# Fitting a minibinder to a Bacillales general stress protein

A methionine, flanked by an aspartate and a phenylalanine, sits on a helical stretch of our target, a general stress protein from Bacillales (the sequence may be one domain of it). The binder is a 78-residue helical miniprotein. Every structure and outcome here is a computed prediction, untested in the laboratory.

Target sequence: MNGEEYQKTRETLKNIVESADTAMLVTTTLDGHIVSRPMQLQKVEFNGDLWFLTLKDTEKYYEIKHNDVVNVVIAEKSYASITGHAEIVDDLELKKKFWNKAYEDMFNMDYTDPRVTLIKIHAESAEYWDTGSTVKSAFNFVRKVVGNEEPGKPSNSTNQTLEL

Starting binder: MTKAERKAATKEVVRESAAEMRRIIREDPERYADTPEGRKARAARAGEVFAKYAPRVPPEVQDALFTVLLYLLGLVEF

In silico complex, binder last:
Amino acid sequence: MNGEEYQKTRETLKNIVESADTAMLVTTTLDGHIVSRPMQLQKVEFNGDLWFLTLKDTEKYYEIKHNDVVNVVIAEKSYASITGHAEIVDDLELKKKFWNKAYEDMFNMDYTDPRVTLIKIHAESAEYWDTGSTVKSAFNFVRKVVGNEEPGKPSNSTNQTLEL
Amino acid sequence: MTKAERKAATKEVVRESAAEMRRIIREDPERYADTPEGRKARAARAGEVFAKYAPRVPPEVQDALFTVLLYLLGLVEF
């Protein structure tokens, strides 16, 4: 992938992610099953990380603690499948940043509640299907310099795999 | 709008939209069953219902309040 293609695919994925409200967070249970649930993506600039607010007393929290390999699916006007590793983040300032006061009445708590936590997804690769196109796009690039995730050699010209 | 009035309107929008959605689901339980198709129908209907109440609150909080509605309906997990 040349630099111009890289910039275009990154911008396209960025637009898909930043336009999305809800995504499916896909995790693995302790006994090895793949499960998923809809969650609200936090609306922040996509720089390769995805963010969710959640609570520590949930199944997904324990699943991530046990197995941090995750996938995030966006299926709104455009589609994306984003693979990466999850990290639990308890930084109080970030929790405050993502917290909405509307949640306080619903949950009877605020961002300082010790149960409130963040899931940060370090995106490593993505495939996406852009809005208004009858052609899927697929590209890979290495987000981490960990060696070769070569080759995101797409066998299909209609979807794009993006290493972040 | 005063701070107290804004806070009251925020709570009312969520409460009223949730109550209307629960009534809609109760009146057509097959269409809005707890299946992938039914949950999708709930989400689409929730958007329509919320749009009736959204003008009561400032635009900058509307997305968050709709998200709260989705949480209350079990359509997204926190």
């Amino acid at each position: 992938m040349n630099g111009e293609e890289y910039q275009k695919t990154r911008e396209t994925l960025k637009n898909i992610v930043e336009s999305a409200d809800t995504a499916m967070l896909v995790t693995t249970t302790l006994d090895g099953h793949i499960v998923s649930r809809p969650m609200q993506l936090q609306k922040v600039e996509f720089n390769g990380d995805l963010w969710f607010l959640t609570l520590k007393d949930t199944e997904k929290y324990y699943e991530i603690k046990h197995n941090d390999v995750v996938n995030v699916v966006i299926a709104e006007k455009s589609y994306a499948s984003i693979t990466g590793h999850a990290e639990i983040v308890d930084d109080l300032e970030l929790k405050k940043k993502f917290w909405n006061k509307a949640y306080e009445d619903m949950f009877n708590m605020d961002y300082t509640d010790p149960r409130v936590t963040l899931i940060k997804i370090h995106a490593e690769s993505a495939e996406y299907w852009d809005t208004g196109s009858t052609v899927k796009s697929a590209f890979n690039f290495v987000r981490k310099v960990v060696g070769n995730e070569e080759p995101g050699k797409p066998s299909n010209s209609t979807n794009q795999t993006l290493e972040l | 709008m005063t701070k107290a009035e804004r806070k009251a309107a925020t709570k009312e929008v969520v409460r009223e939209s949730a109550a209307e959605m629960r009534r809609i689901i109760r009146e057509d339980p097959e269409r809005y069953a707890d299946t992938p198709e039914g949950r999708k129908a709930r989400a689409a209907r929730a958007g329509e219902v919320f749009a009736k109440y959204a003008p009561r609150v400032p635009p900058e909080v509307q997305d968050a309040l709709f998200t709260v509605l989705l949480y209350l309906l079990g359509l997204v997990e926190f």

Each round edits the baseline, meaning the best design so far.

## The first and third binder helices

Q: In round 1, what does A64H in binder helix 3 do?

A: Predicted binding is weaker, and the starting design remains the baseline. Neither version can be placed reliably on the target, so the comparison is uncertain and no contacts explain it.

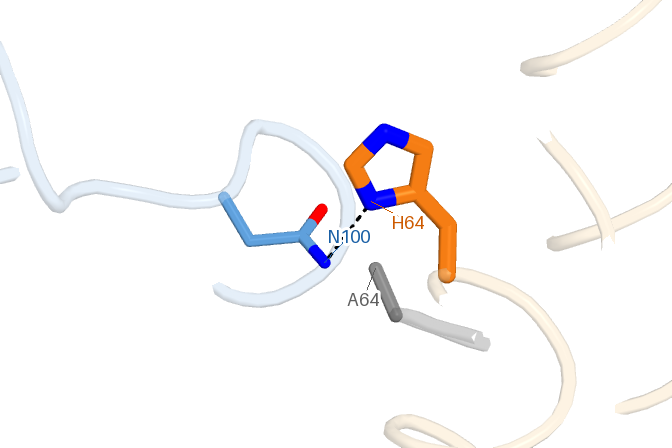
A64H near target N100, with the old side chain gray, the new one orange and target residues blue, as in all close-ups. These views use one predicted model apiece and draw its polar contacts as dashes; only those that persist from model to model count as bonds in the text.

Q: Round 2 tries T10S in helix 1. What follows?

A: Predicted binding is much stronger, and S10 joins the baseline. The binder now takes a credible position, with S10 lying against target D105 and hydrogen bonding to it. Serine keeps threonine's hydroxyl but lacks its methyl group, which may ease the approach to the carboxylate. With no reliable earlier pose, that remains an inference.

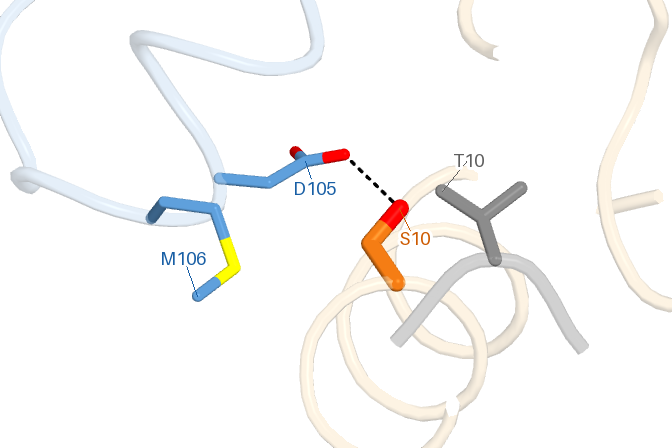
T10S with target D105 and M106.

Q: How does A64G fare in round 3?

A: Predicted binding strengthens greatly, and G64 is carried forward. A64 rested against target N100 and Y103, whereas glycine only grazes N100, A102 and Y103. Binder K3 also loses its salt bridge to target E104. Glycine usually costs a helix some stability, but here removing the methyl probably lets the two backbones settle closer.

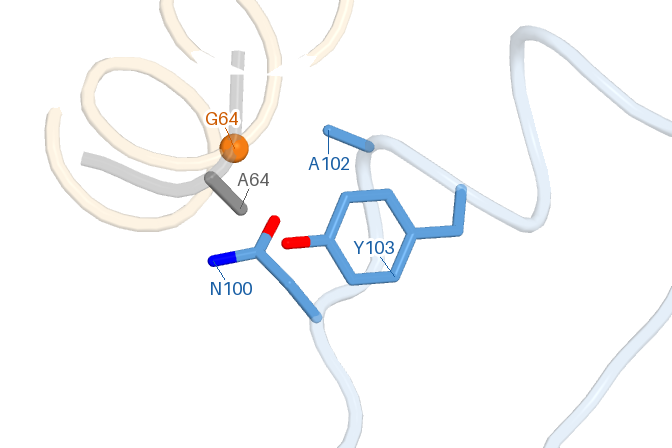
A64G with target N100, A102 and Y103.

## The tail and the charged contacts

Q: Round 4 brings F78A to the binder's C-terminus. What happens?

A: The edit weakens predicted binding and is dropped. Alanine keeps the backbone hydrogen bonds to target T54 and K60, but the ring's contact with target Y103 and F107 disappears. Binder V76 newly meets target M39, apparently too little to replace that aromatic packing.

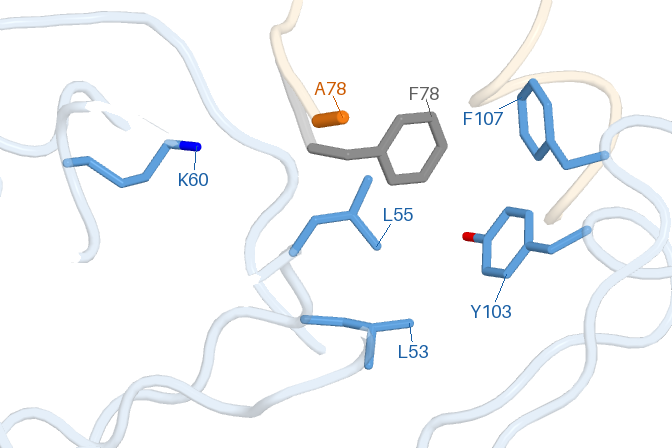
F78A with target L53, L55, K60, Y103 and F107.

Q: What comes of E60D, in helix 3, in round 5?

A: Predicted binding is about the same, so the baseline keeps E60. Both acids form a salt bridge with target K101 and a backbone hydrogen bond to target N100. The long, flexible lysine can presumably reach either carboxylate.

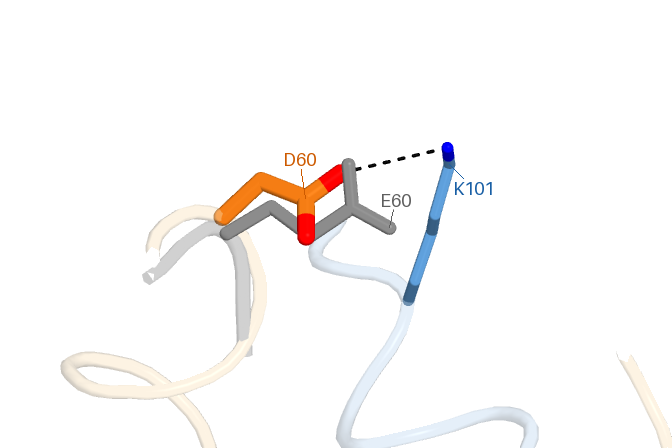
E60D with target K101.

Q: And K7R, in helix 1, in round 6?

A: There is little change in predicted binding, and K7 stays. Both side chains lie along target D105. Lysine hydrogen bonds to target N108, while arginine bonds to the backbone of target E104 instead, seemingly an even trade.

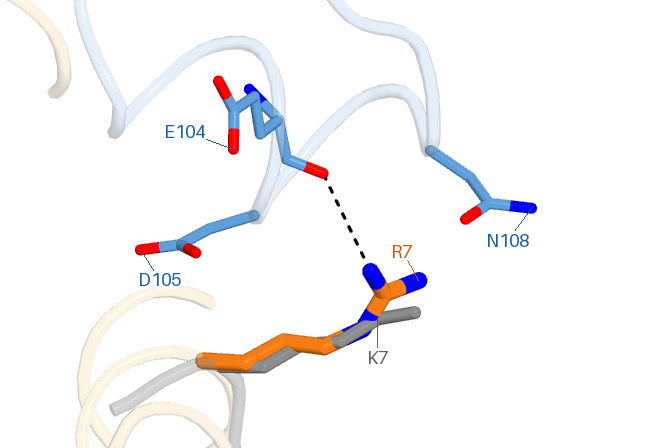
K7R with target E104, D105 and N108.

## The face along target residues 100 to 108

Q: Round 7 tests V61L in helix 3. What is the result?

A: Predicted binding becomes far weaker, and V61 is retained. Valine nestles against target K101 and A102, but leucine reaches only K101. Binder E60 loses its salt bridge to K101, while binder T67 gains contact with target Y103. Leucine branches farther from the backbone than valine, a shape that may fit poorly here.

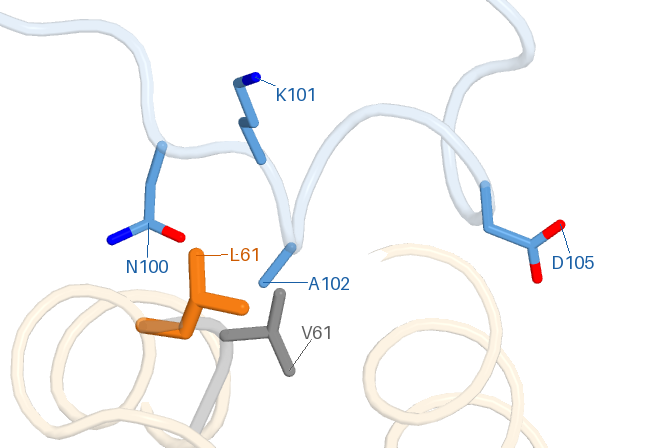
V61L with target N100, K101, A102 and D105.

Q: Round 8 combines S10H, E60D and L65Q. How do they do?

A: Together they leave predicted binding much weaker, and none is kept. The binder no longer has a dependable pose. In the baseline, S10 bonds to target D105, E60 pairs with target K101, and L65 in helix 3 covers target A102 and M106.

E60D alone made little difference, so suspicion falls on the other edits. Histidine may crowd D105, and glutamine puts a polar amide against a greasy patch, but this round cannot separate those effects.

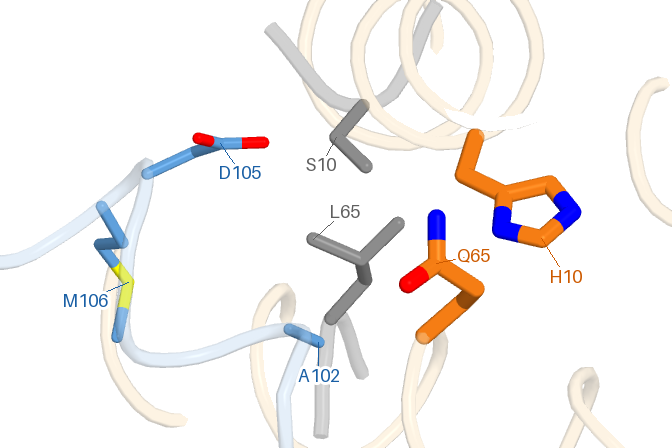
L65Q and S10H with target A102, D105 and M106.

Q: What do V14M, M21V and A33P do together in round 9?

A: Predicted binding is stronger, and all three enter the baseline. In helix 1, position 14 touches target M106 both before and after, and the longer, pliable methionine may fit it more snugly. Position 21, in the same helix, and position 33, in a loop, make no lasting target contact in either version, though they could affect the binder's fold. No single edit can be credited.

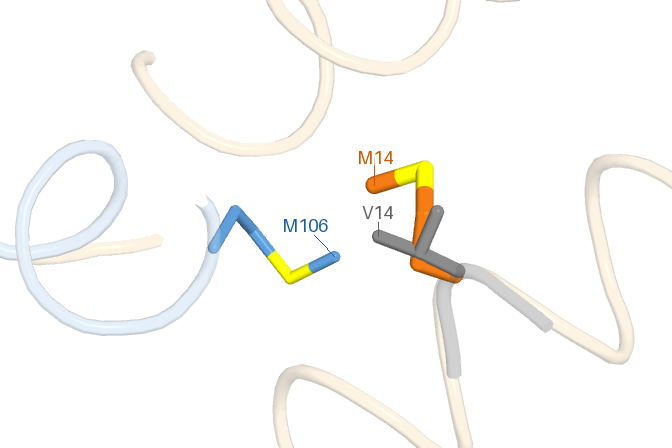
V14M with target M106.

Q: Where does E60N lead in round 10?

A: To far weaker predicted binding, so E60 stays. The backbone hydrogen bond to target N100 survives, but the salt bridge to target K101 goes. Asparagine is nearly the size of the aspartate tolerated in round 5, which points to negative charge as the useful property.

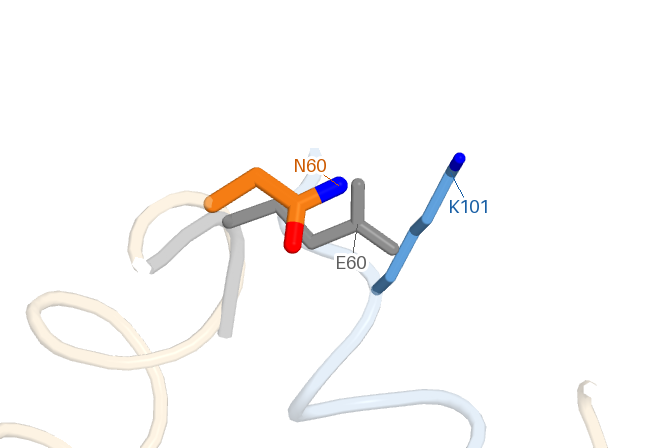
E60N with target K101.

Q: Round 11 tries V61I. What changes?

A: Predicted binding holds about level, and the baseline keeps V61. Like leucine, isoleucine touches target K101 but loses A102, and the salt bridge from binder E60 to K101 disappears. These contacts therefore do not explain why leucine fares so much worse, and losing that bridge is not always costly. Perhaps what matters is branching next to the backbone, which isoleucine shares with valine.

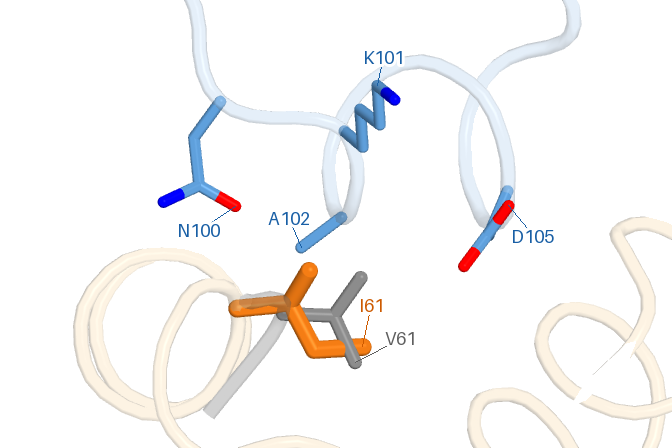
V61I with target N100, K101, A102 and D105.

## The target's strands

Q: Round 12 makes the binder edits K40Q, L70I and E77D. What is the outcome?

A: Predicted binding weakens sharply, and the set is discarded. Binder K40, in helix 2, hydrogen bonds to the backbone of target A75, whereas glutamine finds no steady partner. Position 70, in helix 3, only brushes target Q40 either way. In the tail, D77 preserves what E77 does: contact with target R37, a backbone hydrogen bond with target P38 and a salt bridge to target K60.

Elsewhere, binder T67 and F78 gain contact with target Y103 and L55 respectively, and binder E60 loses its bridge to target K101. The lost lysine bond is a plausible cause, but no edit is isolated.

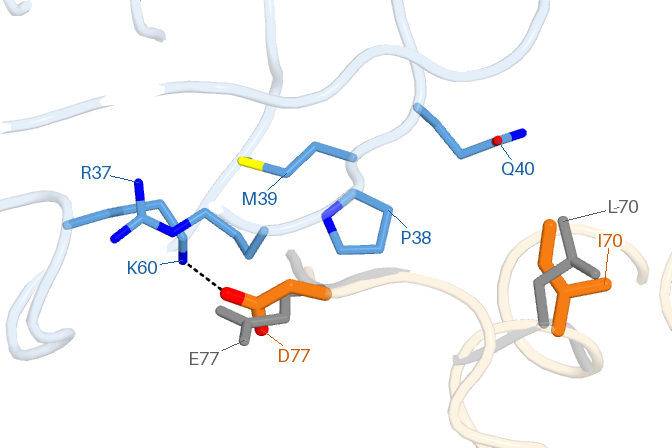
E77D and L70I with target R37, P38, M39, Q40 and K60.

Q: What does L70A do by itself in round 13?

A: Predicted binding is much weaker, so L70 remains. Alanine gives up only a faint touch on target Q40, yet distant contacts change. Binder R6, K7 and S10 lose, respectively, packing against target K101 and hydrogen bonds to target N108 and D105. Meanwhile binder T67, V68 and F78 pick up target Y103, A102 and L55. Leucine may support the binder's own shape, keeping helix 1 in position.

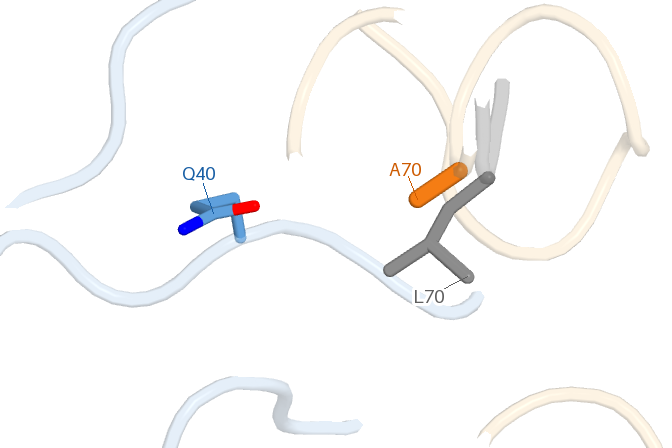
L70A with target Q40.

## Opposite target D105 and Y103

Q: How does S10E turn out in round 14?

A: It greatly weakens predicted binding, and S10 is kept. Glutamate holds no steady contact where serine bonded to target D105. Binder R6 loses target K101 and its salt bridge to D105, and binder K7 loses its bond to target N108. New contacts from binder K40, T67 and F78 do not compensate. A longer, negatively charged side chain is probably repelled by the aspartate, displacing helix 1.

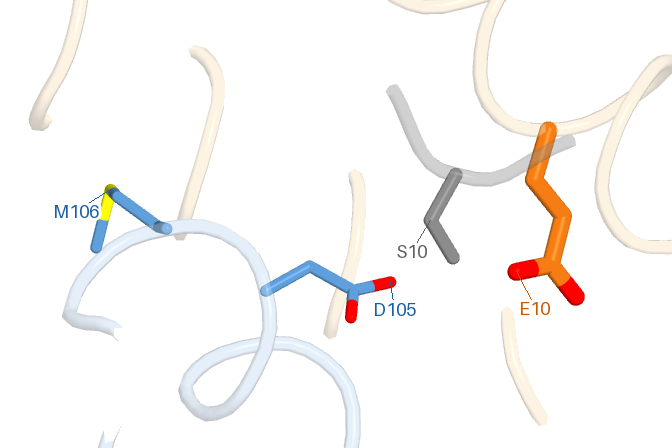
S10E with target D105 and M106.

Q: Round 15 tests G64F. What happens?

A: Predicted binding is far weaker, and G64 stays. Glycine skims target N100, A102 and Y103, but with phenylalanine no trustworthy pose emerges. The ring likely cannot fit in so narrow a gap.

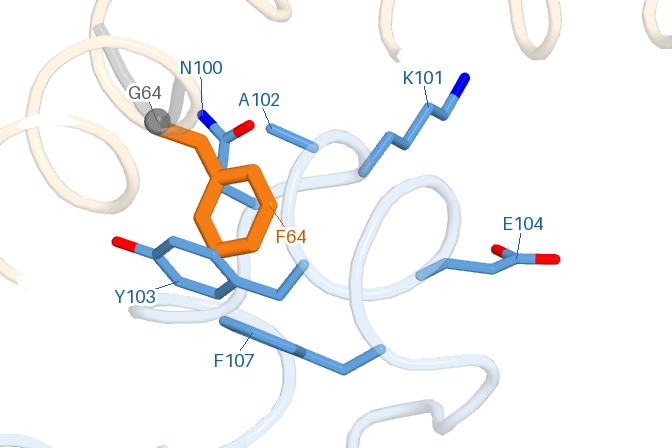
G64F laid onto the earlier design's pose, with target N100, K101, A102, Y103, E104 and F107.

Q: What about G64I in round 16?

A: The edit makes predicted binding much weaker and is not adopted. Isoleucine presses against target N100, A102 and Y103, which glycine only skims. Binder Y71, L72 and V76 gain contact with target Y103, M106 and M39, but binder R6 loses both K101 and D105. Added bulk seems to wedge the binder into a poorer position, consistent with glycine outdoing alanine and with the histidine and phenylalanine results.

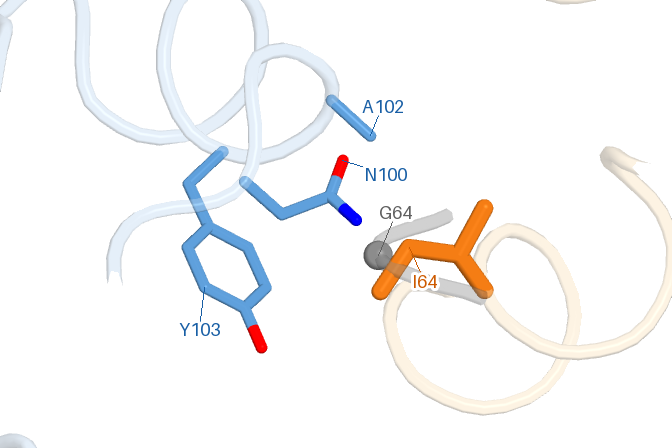
G64I with target N100, A102 and Y103.

## What this target wants

The best design is the baseline from round 9, carrying T10S, V14M, M21V, A33P and A64G. Its predicted binding is far stronger than that of the start, and its interface is modelled with confidence.

Final binder: MTKAERKAASKEVMRESAAEVRRIIREDPERYPDTPEGRKARAARAGEVFAKYAPRVPPEVQDGLFTVLLYLLGLVEF

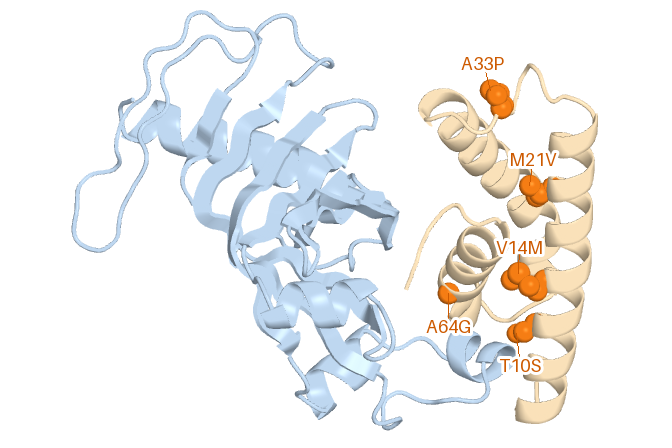
The final complex, with the target pale blue, the binder pale orange and side chains that differ from the start as orange spheres.

The predictions favor a close fit along target residues 100 to 108. Binder position 64 does best as glycine. Position 10 favors serine, a small hydrogen bond donor for target D105, supported by R6 and by lysine or arginine at 7. Position 60 favors an acid facing target K101, and position 61 takes valine or isoleucine.

Binder M14, L65, V68 and Y71 form a nonpolar cover over target A102, Y103, M106 and F107, although none is tested alone. In the tail, the aromatic ring of F78 meets target Y103 and F107, while E77 pairs with target K60 and bonds to the backbone of target P38. Leucine is favored at binder position 70 despite its slight contact.

The predictions argue against bulk at binder position 64, negative charge at 10, a neutral amide at 60, leucine at 61 and trimming 70 or 78 to alanine. On this surface, extra contact helps little if it unseats the rest of the binder.